# Side-chain swaps in a minibinder for a phage tail assembly chaperone

The binder covers a mostly helical patch on a phage tail assembly chaperone from *Vallitalea guaymasensis*, where aromatic and aliphatic side chains lie among charged and polar ones. The 75-residue minibinder meets this surface with its second and third helices.

Target sequence, possibly one domain of the protein: MENKSILDILLETDINKISELSKTTVEINRLSKVLGEKLILDIRALTSQELEIIEGDNIYEKYIIKAVTIEGKKLTDPILLNKFNIKDPLKIVNKLFNAGEIFNLYKKISSLSGFDEESVKEIKN

Starting binder: MKEIIELLEELISQSPGEYDGQIALKLMQKVHGVSIKTSFRVGDKYNASQESEEGAKEFKELLKEVLVLFEKLAN

Predicted complex (target, then binder):
């Protein structure tokens, strides 16, 4: 039986599948308790292009506003910003989440974006 | 470097269990620009400090260790 080479498989694979960003869901336990219902965040990896432009202050918040959605809406959706009377969209992150939550969200986004040891492993004997 | 030292000194001066999360978050992010590994240690220990009194004491000890490191780098 003749199997296709990995290169052949790569060339035949839909580019949309190859470029598809890793994603996951997380629950913010504190907010679930406050709301009386589970608060589930959808989190995606960031692209290399997105990562290149994140610099300066508030980098954790910048990661979060790019990567996180709730039921398909970004945290910076005008509905949310207007509810909290927020002019600087980055401030929504500090309005919703405490310091530990922000740190944990940043770590998860970073991991999904390939900044962990599991994303690229050396093959050993 | 001076700002990192000031943030460390502020957090160290606070009572265990009363650490200001906004100061801790700013510290994590400033340290991240110098050492991602140290920033993660600070963040992990900050979270542990919110869970127990022992964690709060361990966080203060980490902050003192990190302060010594950054004071050496500033000189």
């Amino acid at each position: 039986m003749e199997n296709k080479s990995i290169l052949d498989i790569l060339l035949e694979t839909d580019i949309n599948k190859i470029s598809e960003l890793s994603k996951t869901t997380v629950e913010i336990n504190r907010l679930s308790k406050v709301l009386g219902e589970k608060l589930i965040l959808d989190i995606r990896a960031l692209t290399s292009q997105e990562l290149e432009i994140i610099e300066g202050d508030n980098i954790y918040e910048k990661y979060i506003i790019k990567a996180v959605t709730i039921e398909g809406k970004k945290l910076t959706d005008p509905i949310l910003l207007n509810k909290f009377n927020i002019k600087d969209p980055l401030k929504i992150v500090n309005k919703l989440f405490n310091a530990g939550e922000i740190f944990n969200l940043y770590k998860k986004i970073s991991s999904l974006s390939g900044f962990d040891e599991e994303s690229v492993k050396e093959i050993k004997n | 470097m001076k700002e990192i030292i000031e943030l460390l000194e502020e957090l160290i001066s606070q009572s265990p269990g009363e650490y200001d999360g906004q100061i801790a978050l700013k510290l994590m992010q400033k340290v991240h620009g110098v050492s991602i590994k140290t920033s993660f240690r600070v963040g992990d220990k900050y979270n542990a400090s919110q869970e127990s009194e022992e964690g709060a004491k361990e966080f203060k000890e980490l902050l003192k260790e990190v302060l010594v490191l950054f004071e050496k780098l500033a000189n």

Every structure and outcome here is a computed prediction, untested by experiment. Each round alters the current lead, the best design so far, and is compared with it. Swaps always refer to binder residues.

## Round 1: H32V

Q: Is the binder improved by H32V?

A: It appears not; predicted binding worsens greatly. H32 in helix 2 lies against target I59, Y60 and Y106 and hydrogen-bonds to Y106. With valine, the binder has no reliable placement. Valine is shorter and cannot make that bond, so both reach and polarity may matter.

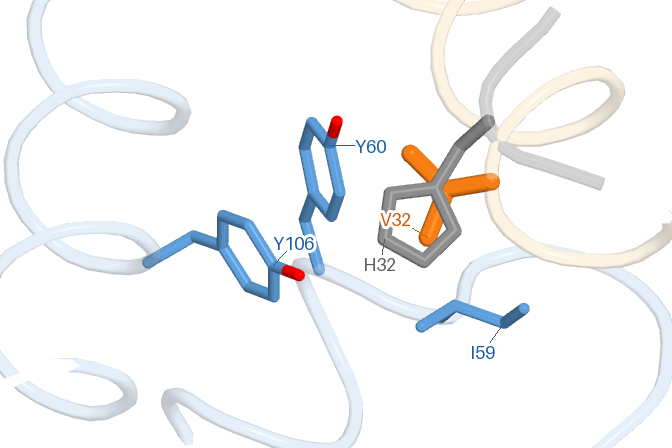
H32V beside target I59, Y60 and Y106, with the old side chain gray, the new one orange and target residues blue. In every panel, a dashed line is a polar contact in that particular model; the discussion ignores those that don't recur across predictions.

## Round 2: F40S

Q: Would the F40S variant be preferred over the current lead?

A: No; predicted binding is about equal, and the lead stays. F40 in helix 3 rests against target F103, Y106 and K107, while serine only grazes F103. The ring apparently contributes less than its contacts suggest.

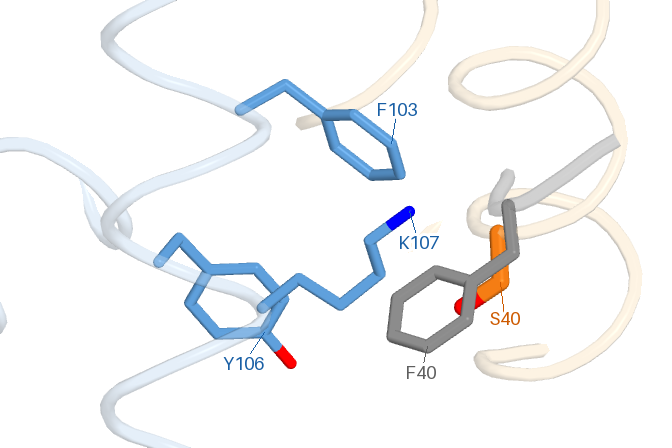
F40S beside target F103, Y106 and K107.

## Round 3: N47L

Q: Does N47L help or harm binding?

A: Neither, really, in the prediction, so asparagine stays. Leucine gives up this helix 3 position's hydrogen bond to target N104 and settles against G100 and F103. The nonpolar contact may offset the lost bond.

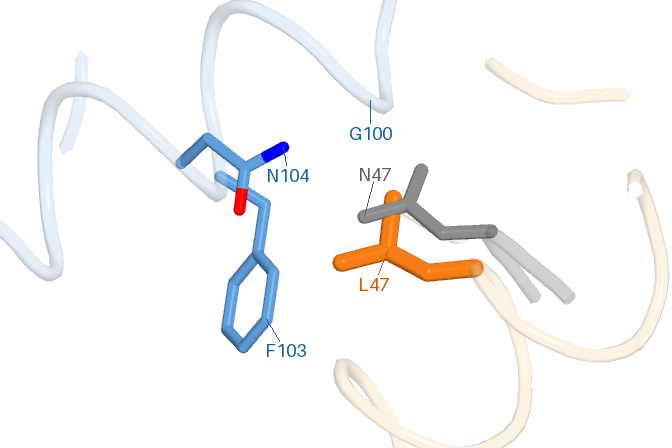
N47L beside target G100, F103 and N104.

## Round 4: F40D

Q: Is it true that F40D would leave binding unaffected?

A: No, predicted binding rises, and this becomes the current lead. Of the ring's partners, target F103, Y106 and K107, aspartate keeps close contact only with K107. Since small, neutral serine brought no gain, the likely benefit is a negative charge near that lysine.

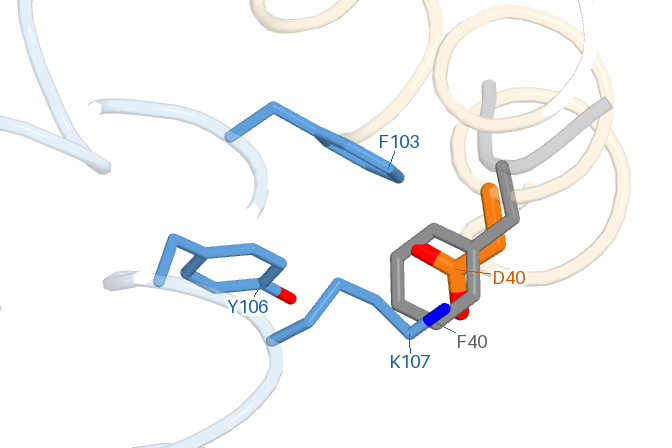
F40D beside target F103, Y106 and K107.

## Round 5: S39A

Q: Does S39A improve the binder?

A: It appears so; modelled binding strengthens, and the swap joins F40D in the lead. S39 in helix 3 hydrogen-bonds to target Y60, whereas alanine just brushes Y60 and F103. The contacts do not explain the gain, though alanine favors helices and avoids the cost of stripping water from a hydroxyl.

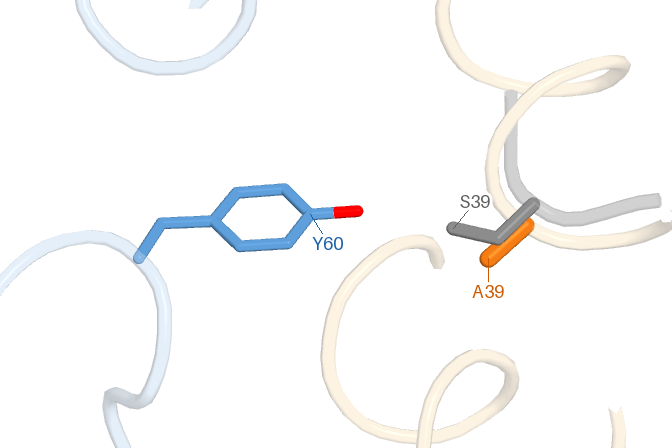
S39A beside target Y60.

## Round 6: M28Q/Q29A/D40N/Y46F

Q: Would M28Q/Q29A/D40N/Y46F be preferred for engaging the target?

A: No, the current lead is predicted to bind far better. In helix 2, Q28 stays against target Y60 and gains a backbone hydrogen bond with it, but loses methionine's contact with F103. A29 gives up glutamine's hydrogen bonds to target E61 and the backbone of I59 and Y60. In helix 3, N40 removes the charge, and F46 loosens the contact with target A99. The lost Q29 bonds are a plausible cause, but no swap is isolated.

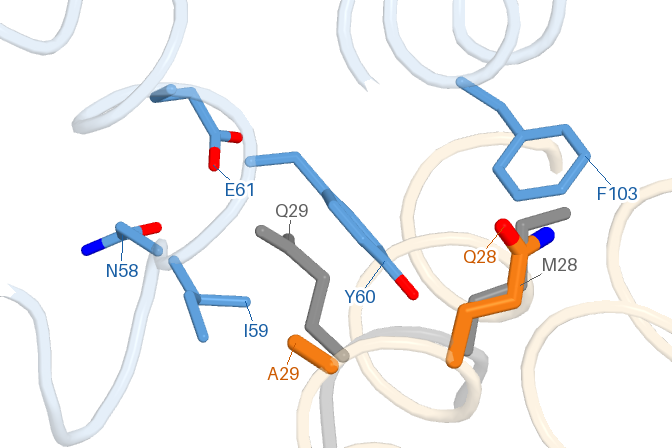
Q29A and M28Q beside target N58, I59, Y60, E61 and F103.

## Round 7: L8S/S35N/D44E/E71K

Q: Put plainly, does L8S/S35N/D44E/E71K help or harm?

A: It helps predicted binding, and all four swaps carry forward. Binder positions 8 (helix 1), 35 (a loop) and 71 (helix 4) have no lasting target contact before or after. Position 44 in helix 3 leans on target F103 as either aspartate or glutamate. These contacts leave the gain unexplained, and no single swap can take the credit.

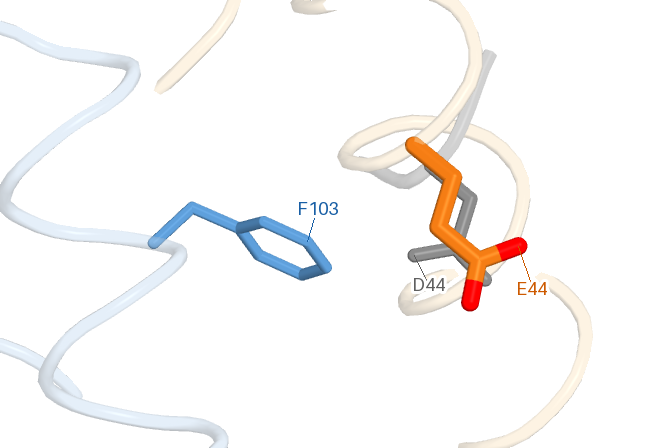
D44E beside target F103.

## Round 8: K30Q

Q: Is it true that K30Q would leave binding unaffected?

A: Yes, essentially, in the prediction, so the lead keeps lysine. K30 in helix 2 forms a salt bridge with target D57, which glutamine hardly reaches. The pair may be worth little because water competes for both charges.

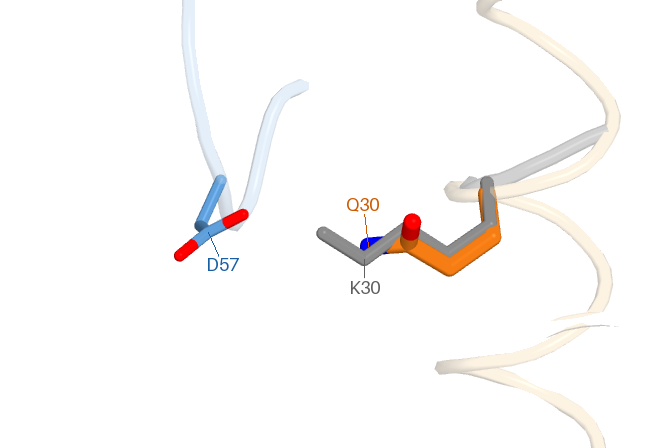
K30Q beside target D57.

## Round 9: N47M

Q: Is the binder improved by N47M?

A: It appears not; computed binding worsens. Methionine loses the hydrogen bond to target N104 and lies against G100. Leucine, which broke even in an earlier lead, also reached F103, so methionine perhaps offers too little in exchange.

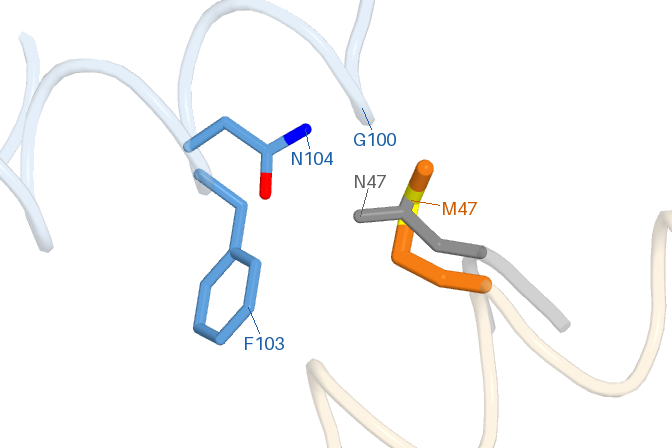
N47M beside target G100, F103 and N104.

## Round 10: D40W

Q: Would the D40W variant be preferred over the current lead?

A: No, the lead is expected to bind better. By now D40 forms a salt bridge with target K107. Tryptophan lies along Y106 and K107 and hydrogen-bonds to Y106, while binder E44 takes over the bridge. Even so, a small acid seems to suit position 40 better than a large ring.

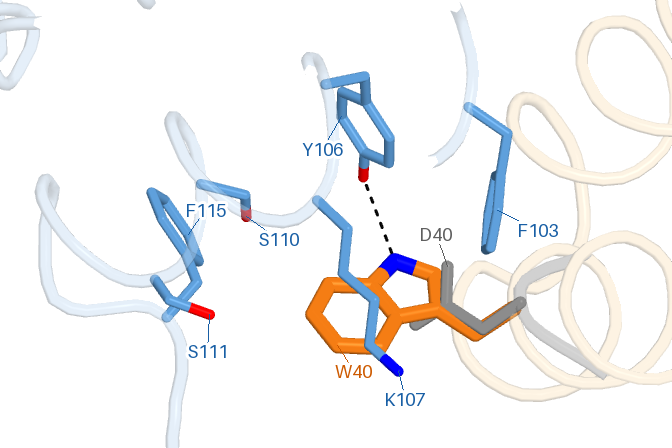
D40W beside target F103, Y106, K107, S110, S111 and F115.

## Round 11: Q29K/D40F/G43L/Y46L

Q: Does Q29K/D40F/G43L/Y46L help or harm binding?

A: It harms predicted binding greatly, and no dependable bound arrangement emerges. The swaps replace Q29, with its hydrogen-bond network, D40, with its bridge to target K107, and Y46, which meets target A99. Leucine also adds bulk in helix 3 where G43 skims target F103. Any of these could contribute.

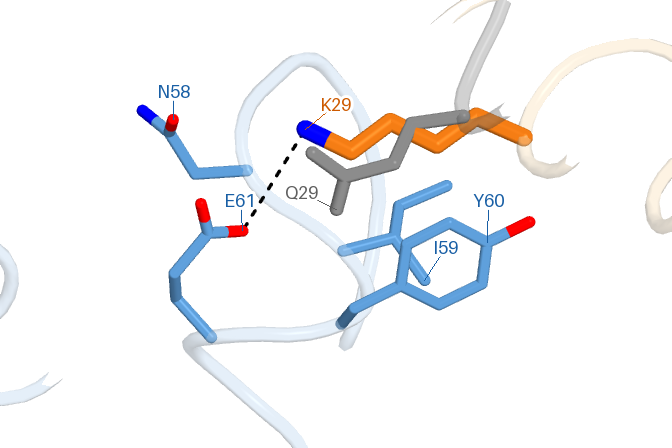
Q29K beside target N58, I59, Y60 and E61.

## Round 12: K37P/T38I/D40F/E44D

Q: Would K37P/T38I/D40F/E44D leave binding unaffected?

A: No, predicted binding drops sharply. Binder positions 37 and 38 make no consistent target contact either way, but proline can distort helix 3. F40 rests on target Y106 and K107, and D44 trades contact with F103 for the K107 salt bridge. In helix 2, Q29 loses its hydrogen bond to target E61, and H32 its bond to Y106. This suggests a shifted fit, though the responsible swap is unknown.

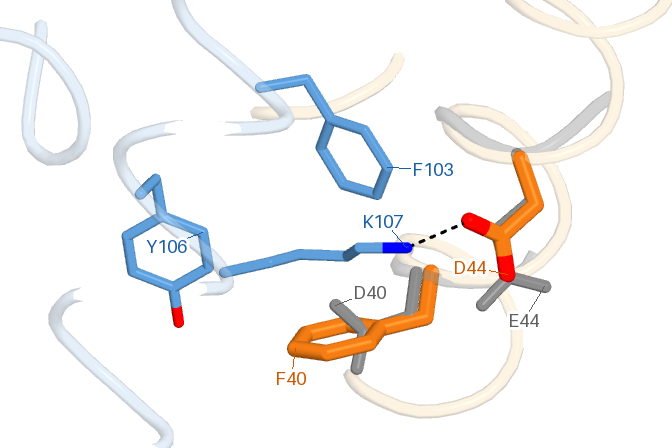
D40F and E44D beside target F103, Y106 and K107.

## Round 13: L25K/G43L/Y46E/N47A

Q: Does L25K/G43L/Y46E/N47A improve the binder?

A: It appears not; modelled binding is far worse, and the binder's position becomes uncertain. L25 in helix 2 normally nestles against target Y60 and I102, and Y46 against A99, so charges now replace both nonpolar contacts. L43 may crowd target F103, and A47 cannot make asparagine's bond to N104. The effects cannot be separated.

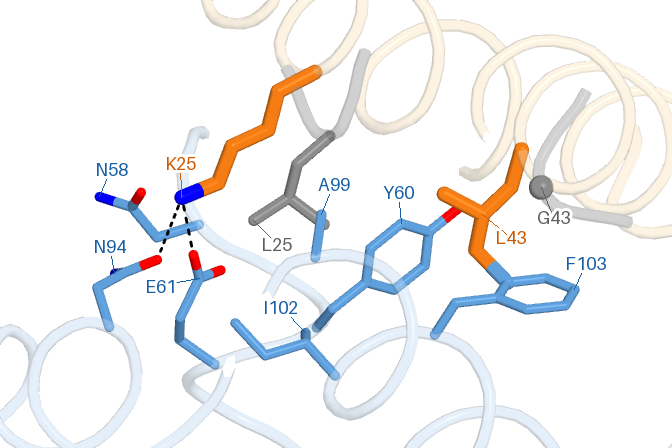
L25K and G43L beside target N58, Y60, E61, N94, A99, I102 and F103.

## Round 14: L25I/A39L/E44S/Y46I

Q: Would L25I/A39L/E44S/Y46I be preferred for engaging the target?

A: No, the current lead is predicted to bind far better, and the variant finds no convincing fit. Isoleucines change the shapes facing target Y60, I102 and A99. L39 adds bulk near Y60 and F103, while S44 shortens a side chain that rested on F103. Greasiness alone seems insufficient, though no one swap can be blamed.

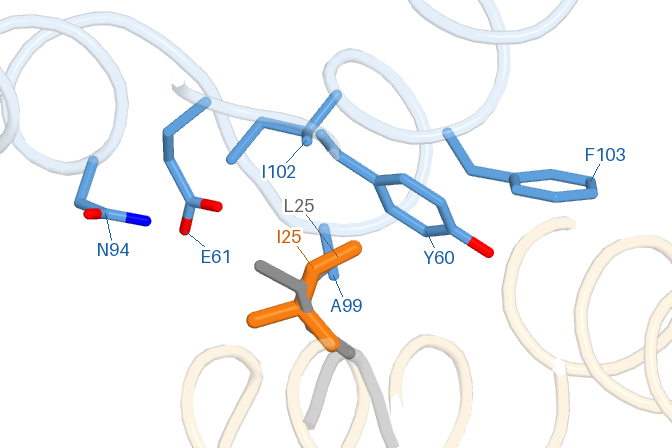
L25I beside target Y60, E61, N94, A99, I102 and F103.

## Round 15: A39H

Q: Put plainly, does A39H help or harm?

A: It harms predicted binding severely. Where alanine made only glancing contact, histidine hydrogen-bonds to target Y60 and presses against F103 and Y106. However, binder Q29 loses its contact with target N58 and its bonds to E61 and the Y60 backbone. The larger side chain probably wedges helix 2 out of place.

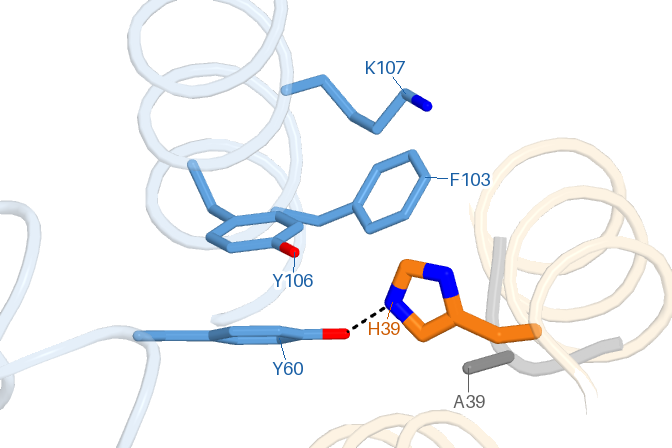
A39H beside target Y60, F103, Y106 and K107.

## Round 16: L25P

Q: Is it true that L25P would leave binding unaffected?

A: No, expected binding falls steeply, with no trustworthy docked structure. Proline lacks leucine's reach toward target Y60 and I102, and has no backbone NH to support helix 2. Either lost contact or a disturbed helix could explain the result.

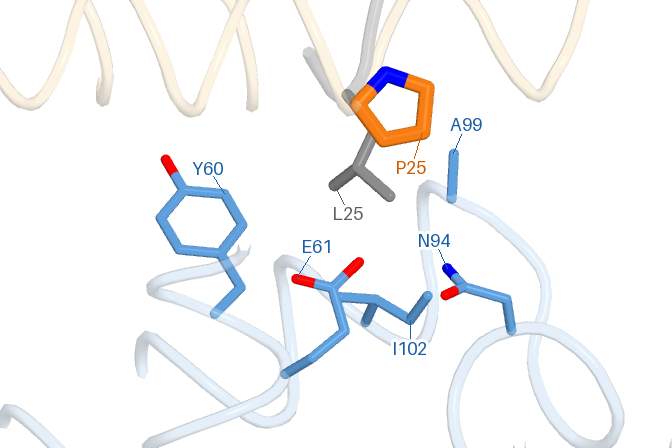
L25P beside target Y60, E61, N94, A99 and I102.

## What this target wants from a binder

The best design is the round 7 lead, carrying L8S/S35N/S39A/F40D/D44E/E71K. It is predicted to bind far better than the start, with a confidently modelled interface.

Final binder: MKEIIELSEELISQSPGEYDGQIALKLMQKVHGVNIKTADRVGEKYNASQESEEGAKEFKELLKEVLVLFKKLAN

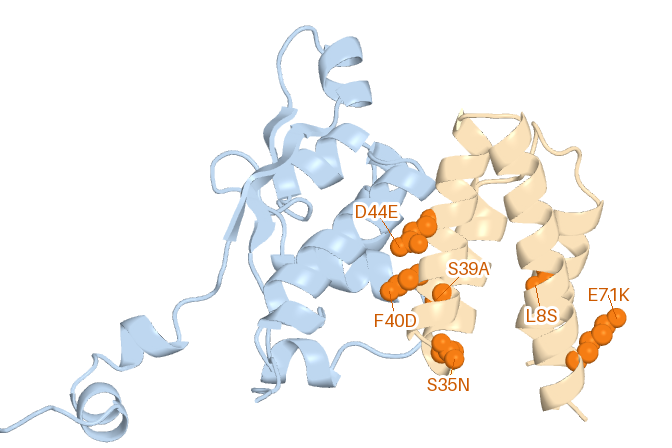
The final complex, with the target pale blue, the binder pale orange and side chains that differ from the start as orange spheres.

In helix 2, the predictions favor nonpolar L25 and M28 around target Y60, Q29 bonding to target E61 and the nearby backbone, and H32 bonding to target Y106. The case for M28 and Q29 rests on contacts and combined swaps. Binder K30's salt bridge appears dispensable.

In helix 3, they favor small alanine at 39 and aspartate at 40, facing target K107. Binder position 47 accepts asparagine or leucine better than methionine. Binder G43, E44 and Y46, near target F103 and A99, are reasonable to retain, though none was changed alone.

The predictions argue against bulk at binder position 39, large rings at 40, valine at 32 and proline at 25. Above all, they favor keeping helix 2 seated against target Y60 over adding contacts that disturb it.